Target, sulfur carrier protein ThiS from a Bacteroidales bacterium: MTIYLNNEPIKLEKSIFLSDFLKQKNISTQGIAIAIDQTIIPRTQWEETLLMPDQKILIIHAVTGG

Starting antibody Fv: VH: DVQLQESGPGLVKPSQSLSLTCTVTGYSITSSFLSNWIRQFPGNKLEWMGYISYTGNTYYNPSLKSRISITRDTSKNQFFLQLNSVTTEDTATYYCAIVRRGKSYWGQGTLVTVSA VL: DIVLTQSPTIMSVSPGEKVTLTCSASSSVTSELFYWYQQKPGSSPKVWIYSTSKLASGVPARFSGSGSGTSYSLTISSMEAEDAASYFCLQLDSTTMTFGGGTKLELK

Computed backbone of the complex, before any changes:
Amino acid sequence: MTIYLNNEPIKLEKSIFLSDFLKQKNISTQGIAIAIDQTIIPRTQWEETLLMPDQKILIIHAVTGG
Amino acid sequence: DVQLQESGPGLVKPSQSLSLTCTVTGYSITSSFLSNWIRQFPGNKLEWMGYISYTGNTYYNPSLKSRISITRDTSKNQFFLQLNSVTTEDTATYYCAIVRRGKSYWGQGTLVTVSA
Amino acid sequence: DIVLTQSPTIMSVSPGEKVTLTCSASSSVTSELFYWYQQKPGSSPKVWIYSTSKLASGVPARFSGSGSGTSYSLTISSMEAEDAASYFCLQLDSTTMTFGGGTKLELK
């Protein structure tokens, strides 16, 4: 199956949970938000969010500081 | 406290359509879990029928693909099963279920009998 | 299409004995998405073991799960009367779920 991370295609052999995907890609989770198909996925749901074929995942970096 | 309840007719004639409603309380069906229909035949075998995902996409068991439709009404927190062209082999207990990674929530099940 | 095979259909075990239930897959499945469900008569199934080896909340420590690829097992270190139930394996691939046929575990 294929998903898209920041518009780059990523080939996955099987479905994976979002939290496990972030770990496999060594993506730091501090200061980011995640959207899938333009829907923000609350951080409390990442471990139970199953990635589906052709989904578009966007990493949104929070602006820190004033 | 999460509760699921199946509702719909318990008897359906062959060649007609079976329609069931799952009413969910204590949990939003737009959360990132899967809303499933699963049936259990006489003899206890379980068959996954399909699910509707948190983004509204549907996925079906290939053996049912031509006859099944799963939809939802997010304003009522309900999701629905329609199975067309039923036969006596579709007689089963039908469950709605929300599956989490380490938990699942199931309704109590509703028996649907397909008989002339 | 992945087929999960559980054999035997019925297993009778004496109290205190070690129990091993097996589930074989027709092709390799993802261990993180492999489950065991327990079902007692008159009740809906309950997730018992998830991600191959993790016990669901409230499951006694005498239960364990293991496996990878095409071969998975559920073990009860010492059979208790309340463990008599039907056990189903389940796998979730990218868009589908598949149940095994189940093993009914009876107390001898």

The site combines hydrophobic side chains (Phe17, Ile36, Ile41, Leu50, Met52), acidic ones (Asp20, Asp37, Glu47, Glu48) and a loop carrying Lys14 and Ser15. Target residues have no prefix, while H: and L: mark the antibody's heavy and light chains, each numbered sequentially. All structures and binding outcomes here are computed, not measured. Each design is compared with the parent sequence, the best so far, and replaces it only by improving on it.

## Design 1

The H:Tyr54Asp, L:Leu33Phe and L:Tyr35Trp variant likely engages the target less well. No reliable pose emerges. In the parent, H:Tyr54 in CDR-H2 lies against Ile41 and Thr49 and hydrogen-bonds to Gln55 and the Leu50 backbone, which a short, charged aspartate is unlikely to reproduce. L:Leu33 in CDR-L1 rests on Ser15, Phe17 and Leu50, where a ring may fit poorly. L:Tyr35 has no lasting contact to lose.

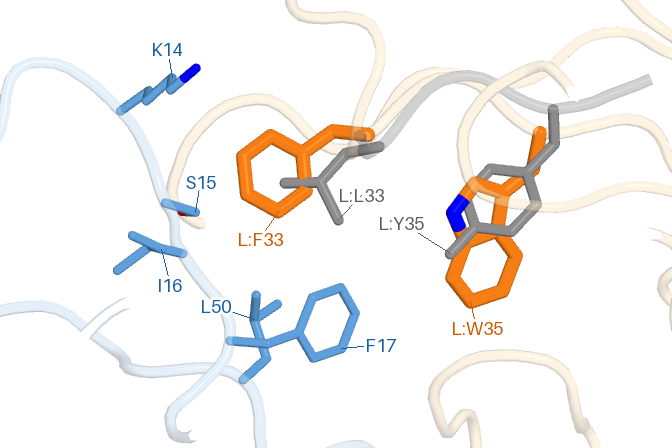
L:Leu33Phe and L:Tyr35Trp with target Ser15, Phe17 and Leu50, showing old side chains in gray, new ones in orange and the target in blue. Throughout, dashed lines are the polar contacts of just the one model drawn; a bond that most other predictions lack is treated as absent in the text.

## Design 2

With H:Phe33Asp and H:Tyr59Trp in place, the binder is predicted to roughly match the parent sequence. The aspartate in CDR-H1 replaces a contact with Glu48 by a nearby like charge. The tryptophan keeps the Met52 contact and also reaches Pro53. A small loss and a small gain may cancel.

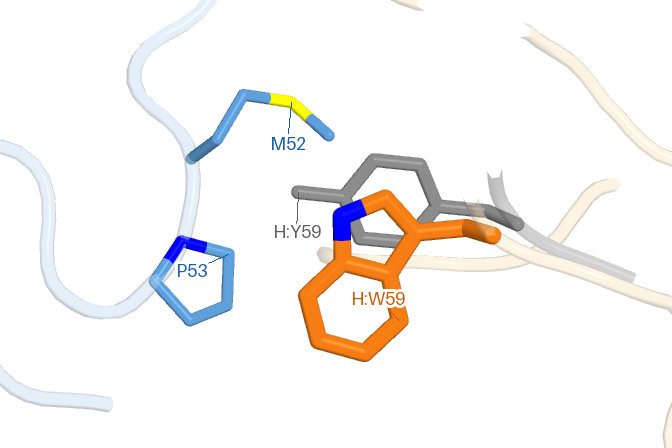
H:Tyr59Trp with target Met52 and Pro53.

## Design 3

H:Ser32Met, H:Arg100Tyr and L:Ser28Lys probably make a worse binder. The model cannot place it with confidence. Tyrosine cannot form the salt bridge that H:Arg100 in CDR-H3 makes with Glu48. Methionine may crowd the spot where H:Ser32 hydrogen-bonds to Gln45 and Thr49, and lysine puts a positive charge where L:Ser28 grazes Lys14.

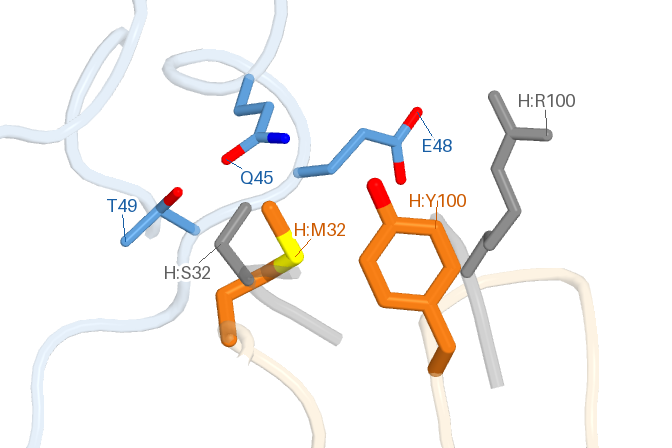
H:Ser32Met and H:Arg100Tyr with target Gln45, Glu48 and Thr49.

## Design 4

Provided H:Ser32Ala and L:Thr30Asn are present, the binder's hold is expected to tighten. Alanine gives up the serine's contacts with Gln45 and Thr49. Where L:Thr30 only brushes Lys14, however, asparagine lies against it and hydrogen-bonds to the Ser15 backbone. That is a plausible source of the gain, though the mutations are not tested separately. Both enter the parent sequence.

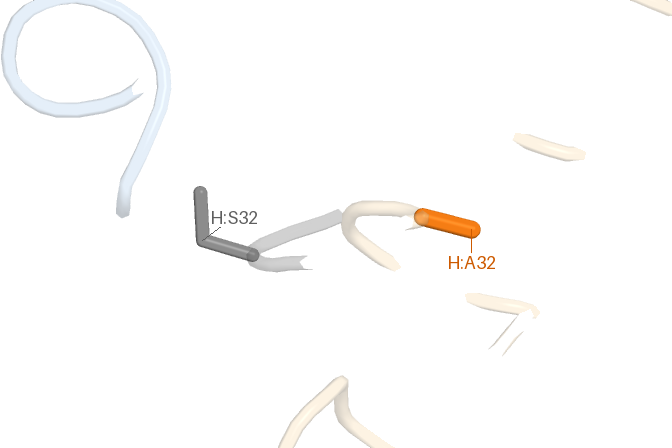
H:Ser32Ala, with the old binder laid onto the new pose and no target residue close enough to draw.

## Design 5

The H:Tyr51Leu, H:Tyr54Val and H:Arg101Asn variant's engagement likely fades sharply. Its pose is uncertain. In the parent, H:Arg101 in CDR-H3 lies against Phe17 and Glu48, forms a salt bridge with Asp20 and hydrogen-bonds to the Glu47 backbone. Asparagine lacks both its reach and its charge. The other mutations remove the rings that cover Met52 and Ile41.

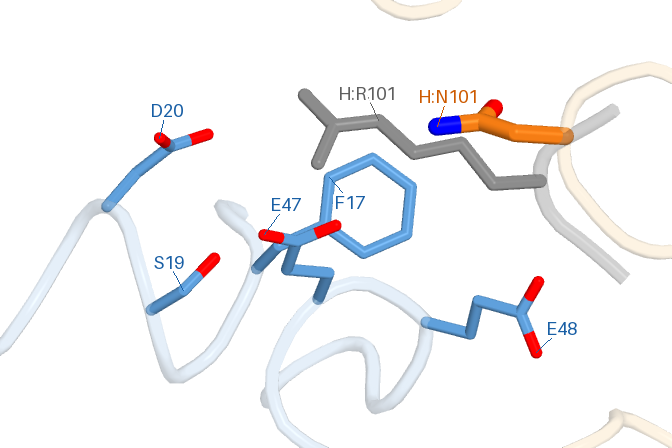
H:Arg101Asn with target Phe17, Asp20, Glu47 and Glu48.

## Design 6

With H:Arg100Tyr and L:Leu33Asn in place, the binder is predicted to fall far below the parent sequence. No dependable pose is found. The Glu48 salt bridge again loses its arginine, and a polar amide replaces the leucine that sits on Phe17 and Leu50. Burying an amide against hydrophobic groups generally costs energy, so either mutation could contribute.

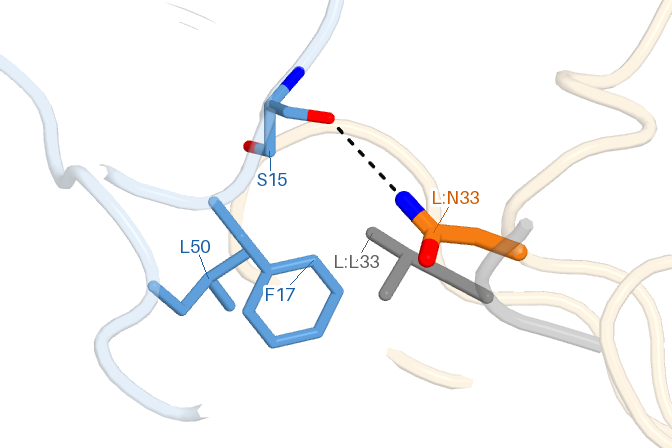
L:Leu33Asn with target Ser15, Phe17 and Leu50.

## Design 7

H:Tyr54Trp, H:Tyr59Val and H:Arg101Tyr probably make a much worse binder. The model does not settle on a placement. Tryptophan may be too large for the tyrosine's place by Ile41 and Thr49, valine may fall short of Met52, and tyrosine offers Asp20 no countercharge.

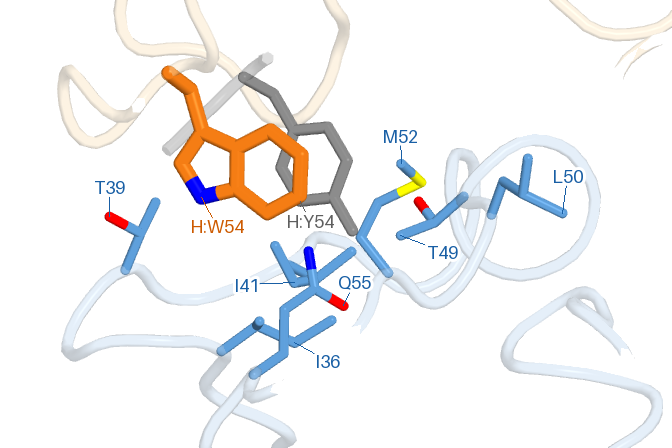
H:Tyr54Trp with target Ile41, Thr49, Leu50 and Gln55.

## Design 8

Given H:Tyr51Met, H:Arg101Tyr and L:Asp93Leu, the modelled hold loosens. H:Tyr101 keeps the Phe17 contact but loses the arginine's links to Asp20, Glu47 and Glu48, and neighbouring H:Arg100 no longer lies against Glu48. H:Met51 only skims Met52, and L:Leu93 drops a faint contact with Ser15. L:Thr95 gains a contact with Met52, which apparently does not compensate.

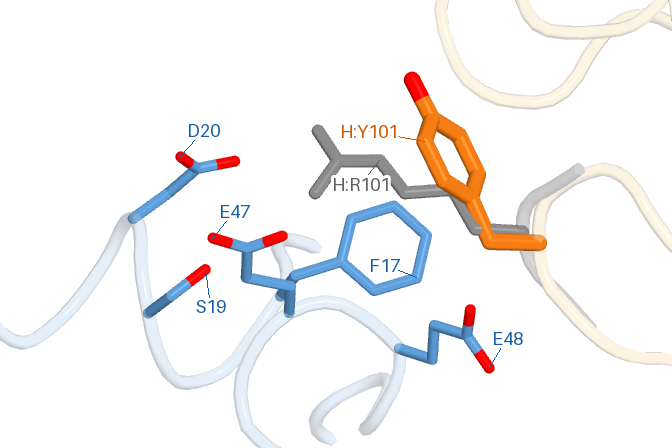
H:Arg101Tyr with target Phe17, Asp20, Glu47 and Glu48.

## Design 9

The H:Phe33Arg, H:Arg101Leu and L:Ser94Phe variant's engagement likely weakens. H:Arg33 adds a salt bridge to Glu48. L:Phe94 in CDR-L3 trades Pro53 for Met1, Glu13 and Lys14, with a backbone hydrogen bond to Ser15. H:Leu101, though, retains only a slight touch on Phe17. The new contacts seem unable to replace the arginine's bonds to Asp20 and Glu47.

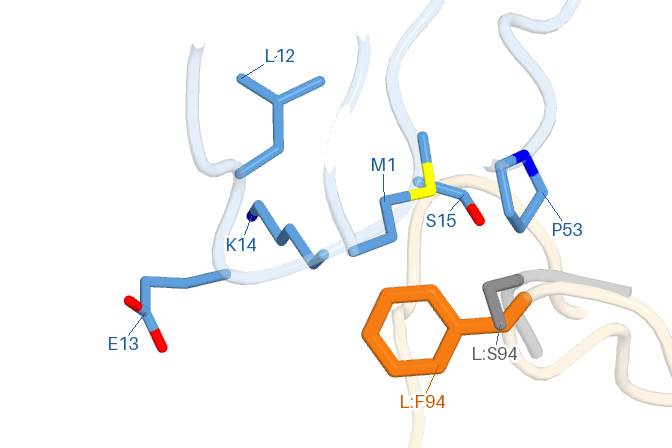
L:Ser94Phe with target Met1, Glu13, Lys14, Ser15 and Pro53.

## Design 10

With H:Ser53Ile, L:Val29Ile and L:Asp93Glu in place, the binder is predicted to outperform the parent sequence. The contacts do not readily explain this. H:Ile53 only grazes Met52 and Gln55, whereas the serine rests on Met52, and neither new light-chain residue holds a lasting contact. H:Tyr54 does now reach Ile36, perhaps through a small shift of CDR-H2. All three mutations are carried forward.

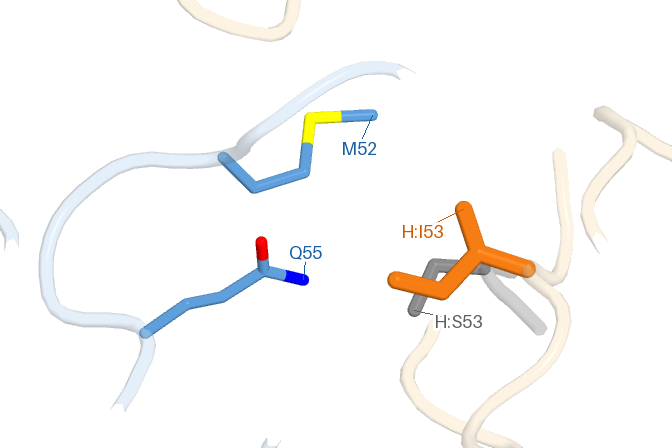
H:Ser53Ile with target Met52 and Gln55.

## Design 11

H:Tyr51Thr, H:Tyr54Val and L:Leu33Phe probably give a far weaker binder. Its placement is unreliable. Short, branched side chains replace the rings on Met52 and on Ile36 and Ile41, likely leaving gaps. Phenylalanine is hydrophobic like L:Leu33, but its shape may not suit the surface of Phe17 and Leu50.

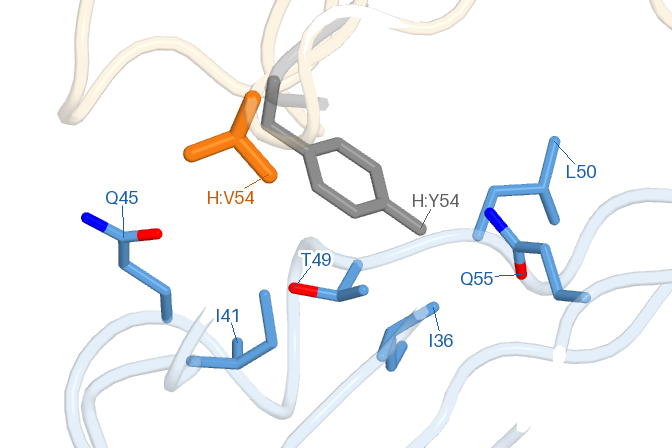
H:Tyr54Val with target Ile36, Ile41, Thr49, Leu50 and Gln55.

## Design 12

When L:Ser94Asp and L:Thr95Lys are present, the hold is expected to slacken. Aspartate loses the serine's light contacts with Ser15, Met52 and Pro53. Lysine keeps the threonine's contact with Pro53 but not with Met52. Neither charge finds a partner, suggesting that this largely nonpolar edge suits the smaller, neutral residues.

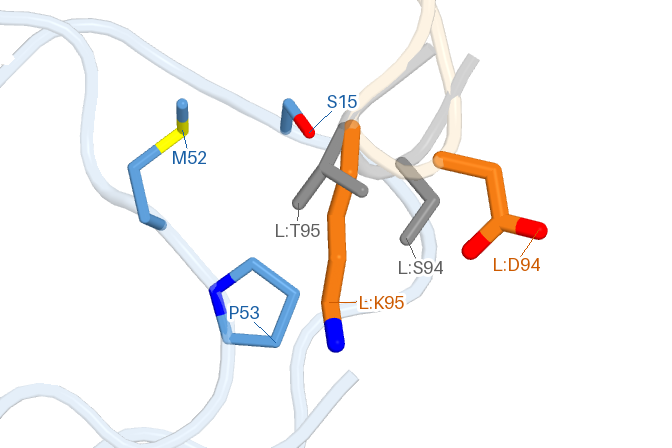
L:Thr95Lys and L:Ser94Asp with target Ser15, Met52 and Pro53.

## Design 13

The H:Tyr54Phe, H:Thr55Asn and H:Gly102Ser variant's engagement likely intensifies. Phenylalanine gives up the hydrogen bonds to Leu50 and Gln55 and the Thr49 contact, and sits on Ile36, Thr39 and Ile41. The ring therefore seems to matter more than the hydroxyl. H:Asn55 turns a glancing contact with Asp37 into a hydrogen bond, H:Ser102 brushes Glu48, and L:Ser94 gains a backbone hydrogen bond to Ser15. The three mutations share the credit and join the parent sequence.

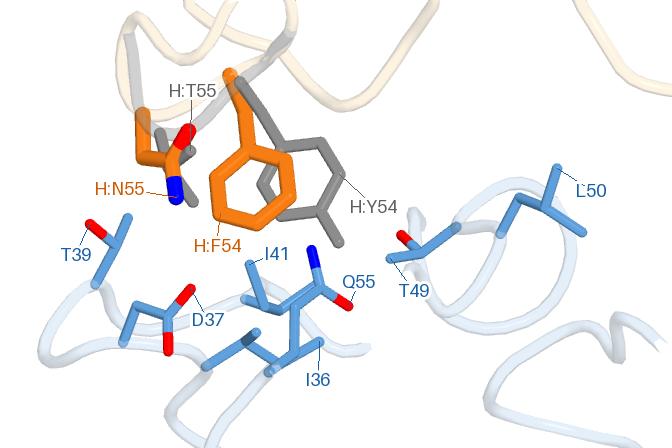
H:Tyr54Phe and H:Thr55Asn with target Ile36, Asp37, Thr39 and Ile41.

## Design 14

With H:Asn57Ser, H:Val99Ile and L:Leu92Ile in place, the binder is predicted to perform about as well as the parent sequence. H:Ser57 loses a marginal contact with Asp37, and H:99 has no stable contact with either side chain. L:Ile92 meets Leu50 more lightly than leucine does, at little apparent cost.

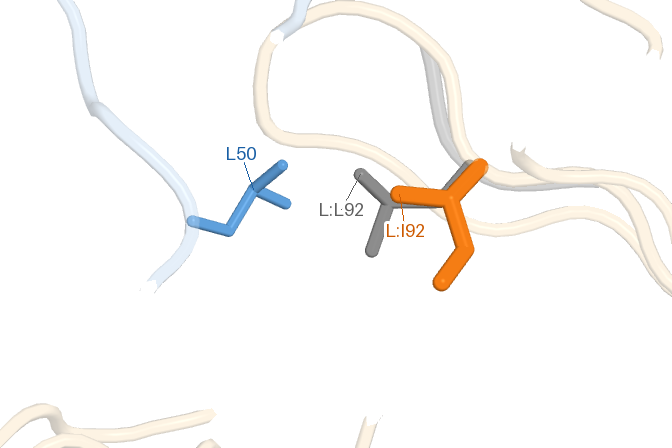
L:Leu92Ile with target Leu50.

## Design 15

L:Leu92Ile with L:Met97Leu is probably a neutral change. The contact with Leu50 thins again, and neither residue at L:97 engages the target. Similar results with different accompanying mutations suggest that L:92 tolerates either isomer.

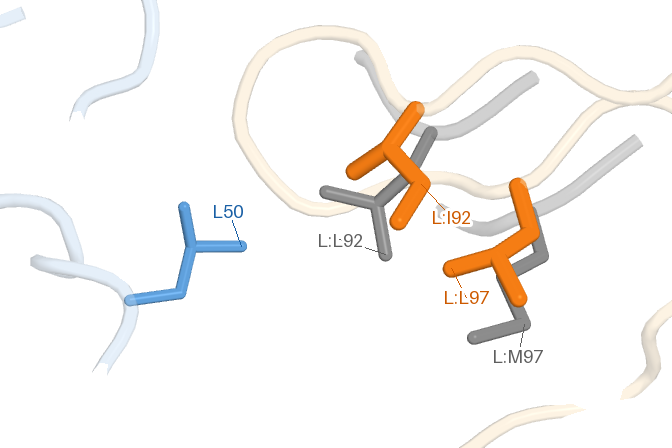
L:Leu92Ile and L:Met97Leu with target Leu50.

## Design 16

Provided H:Phe33Gly and L:Thr52Ala are present, the modelled hold tightens. Glycine gives up the ring's contacts with Glu48 and Thr49, and L:52 in CDR-L2 has no lasting contact before or after. The gains appear elsewhere: H:Ala32 meets Glu48, L:Ser28 hydrogen-bonds to Lys14, and L:Glu93 lies against Lys14. Removing the ring may let the antibody settle differently, although its effect is not isolated. Both mutations are kept.

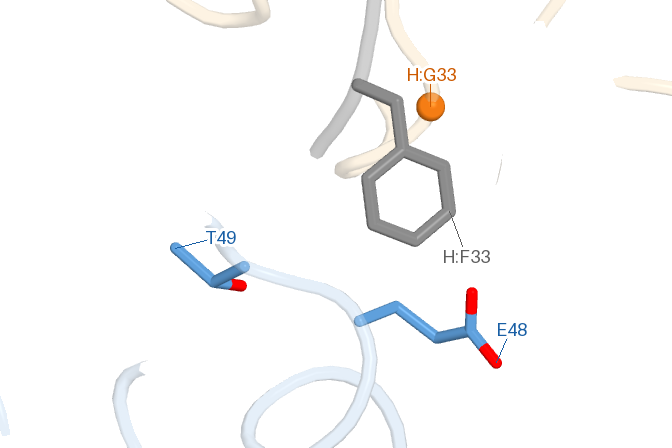
H:Phe33Gly with target Glu48 and Thr49.

## Design 17

The H:Tyr59Ile and H:Arg101Leu variant's engagement likely drops steeply. Leucine touches Phe17 and Glu48, but the Asp20 salt bridge and the hydrogen bonds to Glu47 and Glu48 are gone. Isoleucine hardly reaches Met52. L:Asn30 also lets go of Lys14, and both it and L:Glu93 lose their bonds to the Ser15 backbone, suggesting that the disturbance spreads across the interface.

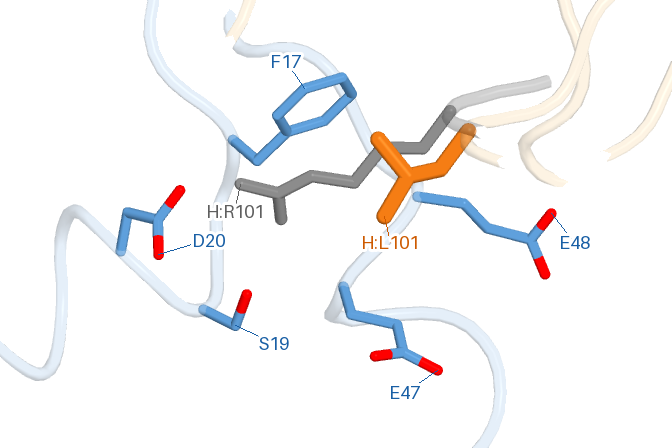
H:Arg101Leu with target Phe17, Asp20, Glu47 and Glu48.

## Design 18

With H:Tyr51Ser, L:Leu33Arg and L:Ser94Glu in place, the binder is predicted to underperform the parent sequence by a wide margin. H:Ser51 loses Met52. L:Arg33 hydrogen-bonds to Ser15 and keeps Phe17 but leaves Leu50, which L:Leu92 now contacts. L:Glu94 keeps the backbone bond to Ser15 and reaches Met1, while L:Ser28 and L:Glu93 lose their hydrogen bonds to Lys14 and Ser15, respectively. The new polar contacts appear to be a poor exchange for the lost packing.

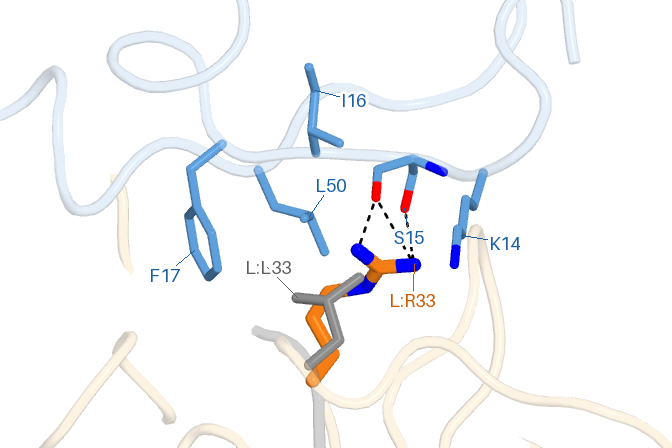
L:Leu33Arg with target Ser15, Phe17 and Leu50.

## The final design

Design 16 is the best overall, with a confidently modelled interface and far better predicted binding than the start. It carries the mutations of designs 4, 10, 13 and 16.

Final sequence: VH: DVQLQESGPGLVKPSQSLSLTCTVTGYSITSAGLSNWIRQFPGNKLEWMGYIIFNGNTYYNPSLKSRISITRDTSKNQFFLQLNSVTTEDTATYYCAIVRRSKSYWGQGTLVTVSA VL: DIVLTQSPTIMSVSPGEKVTLTCSASSSINSELFYWYQQKPGSSPKVWIYSASKLASGVPARFSGSGSGTSYSLTISSMEAEDAASYFCLQLESTTMTFGGGTKLELK

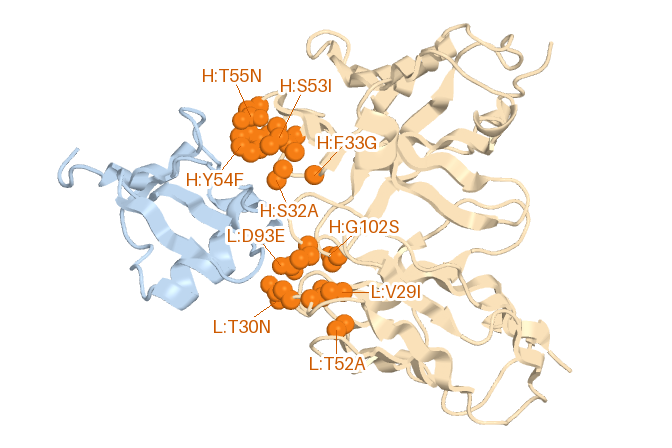
The whole final complex, with the target in pale blue, the binder in pale orange and side chains that differ from the start as orange spheres.

## What the target wants

Because mutations come in groups, preferences at single positions are inferences. The predictions favor arginines at H:100, facing Glu48, and H:101, spanning Phe17, Asp20 and the Glu47 backbone. Every design replacing either fares worse, even when a hydrophobic contact survives.

On the hydrophobic surfaces, they favor leucine at L:33 for Phe17 and Leu50, tyrosine at H:51 and an aromatic ring at H:59 for Met52, and phenylalanine at H:54 for Ile36, Thr39 and Ile41. Around the rim, they favor small residues at H:32 and H:33, and small, neutral ones at L:94 and L:95. L:Ser28, L:Asn30 and L:Glu93 supply polar contacts to Lys14 and the Ser15 backbone.

The changes to avoid, on these predictions, are removing the CDR-H3 charges, swapping the CDR-H2 rings for non-aromatic side chains, enlarging H:54 to tryptophan, and putting a polar or aromatic residue at L:33.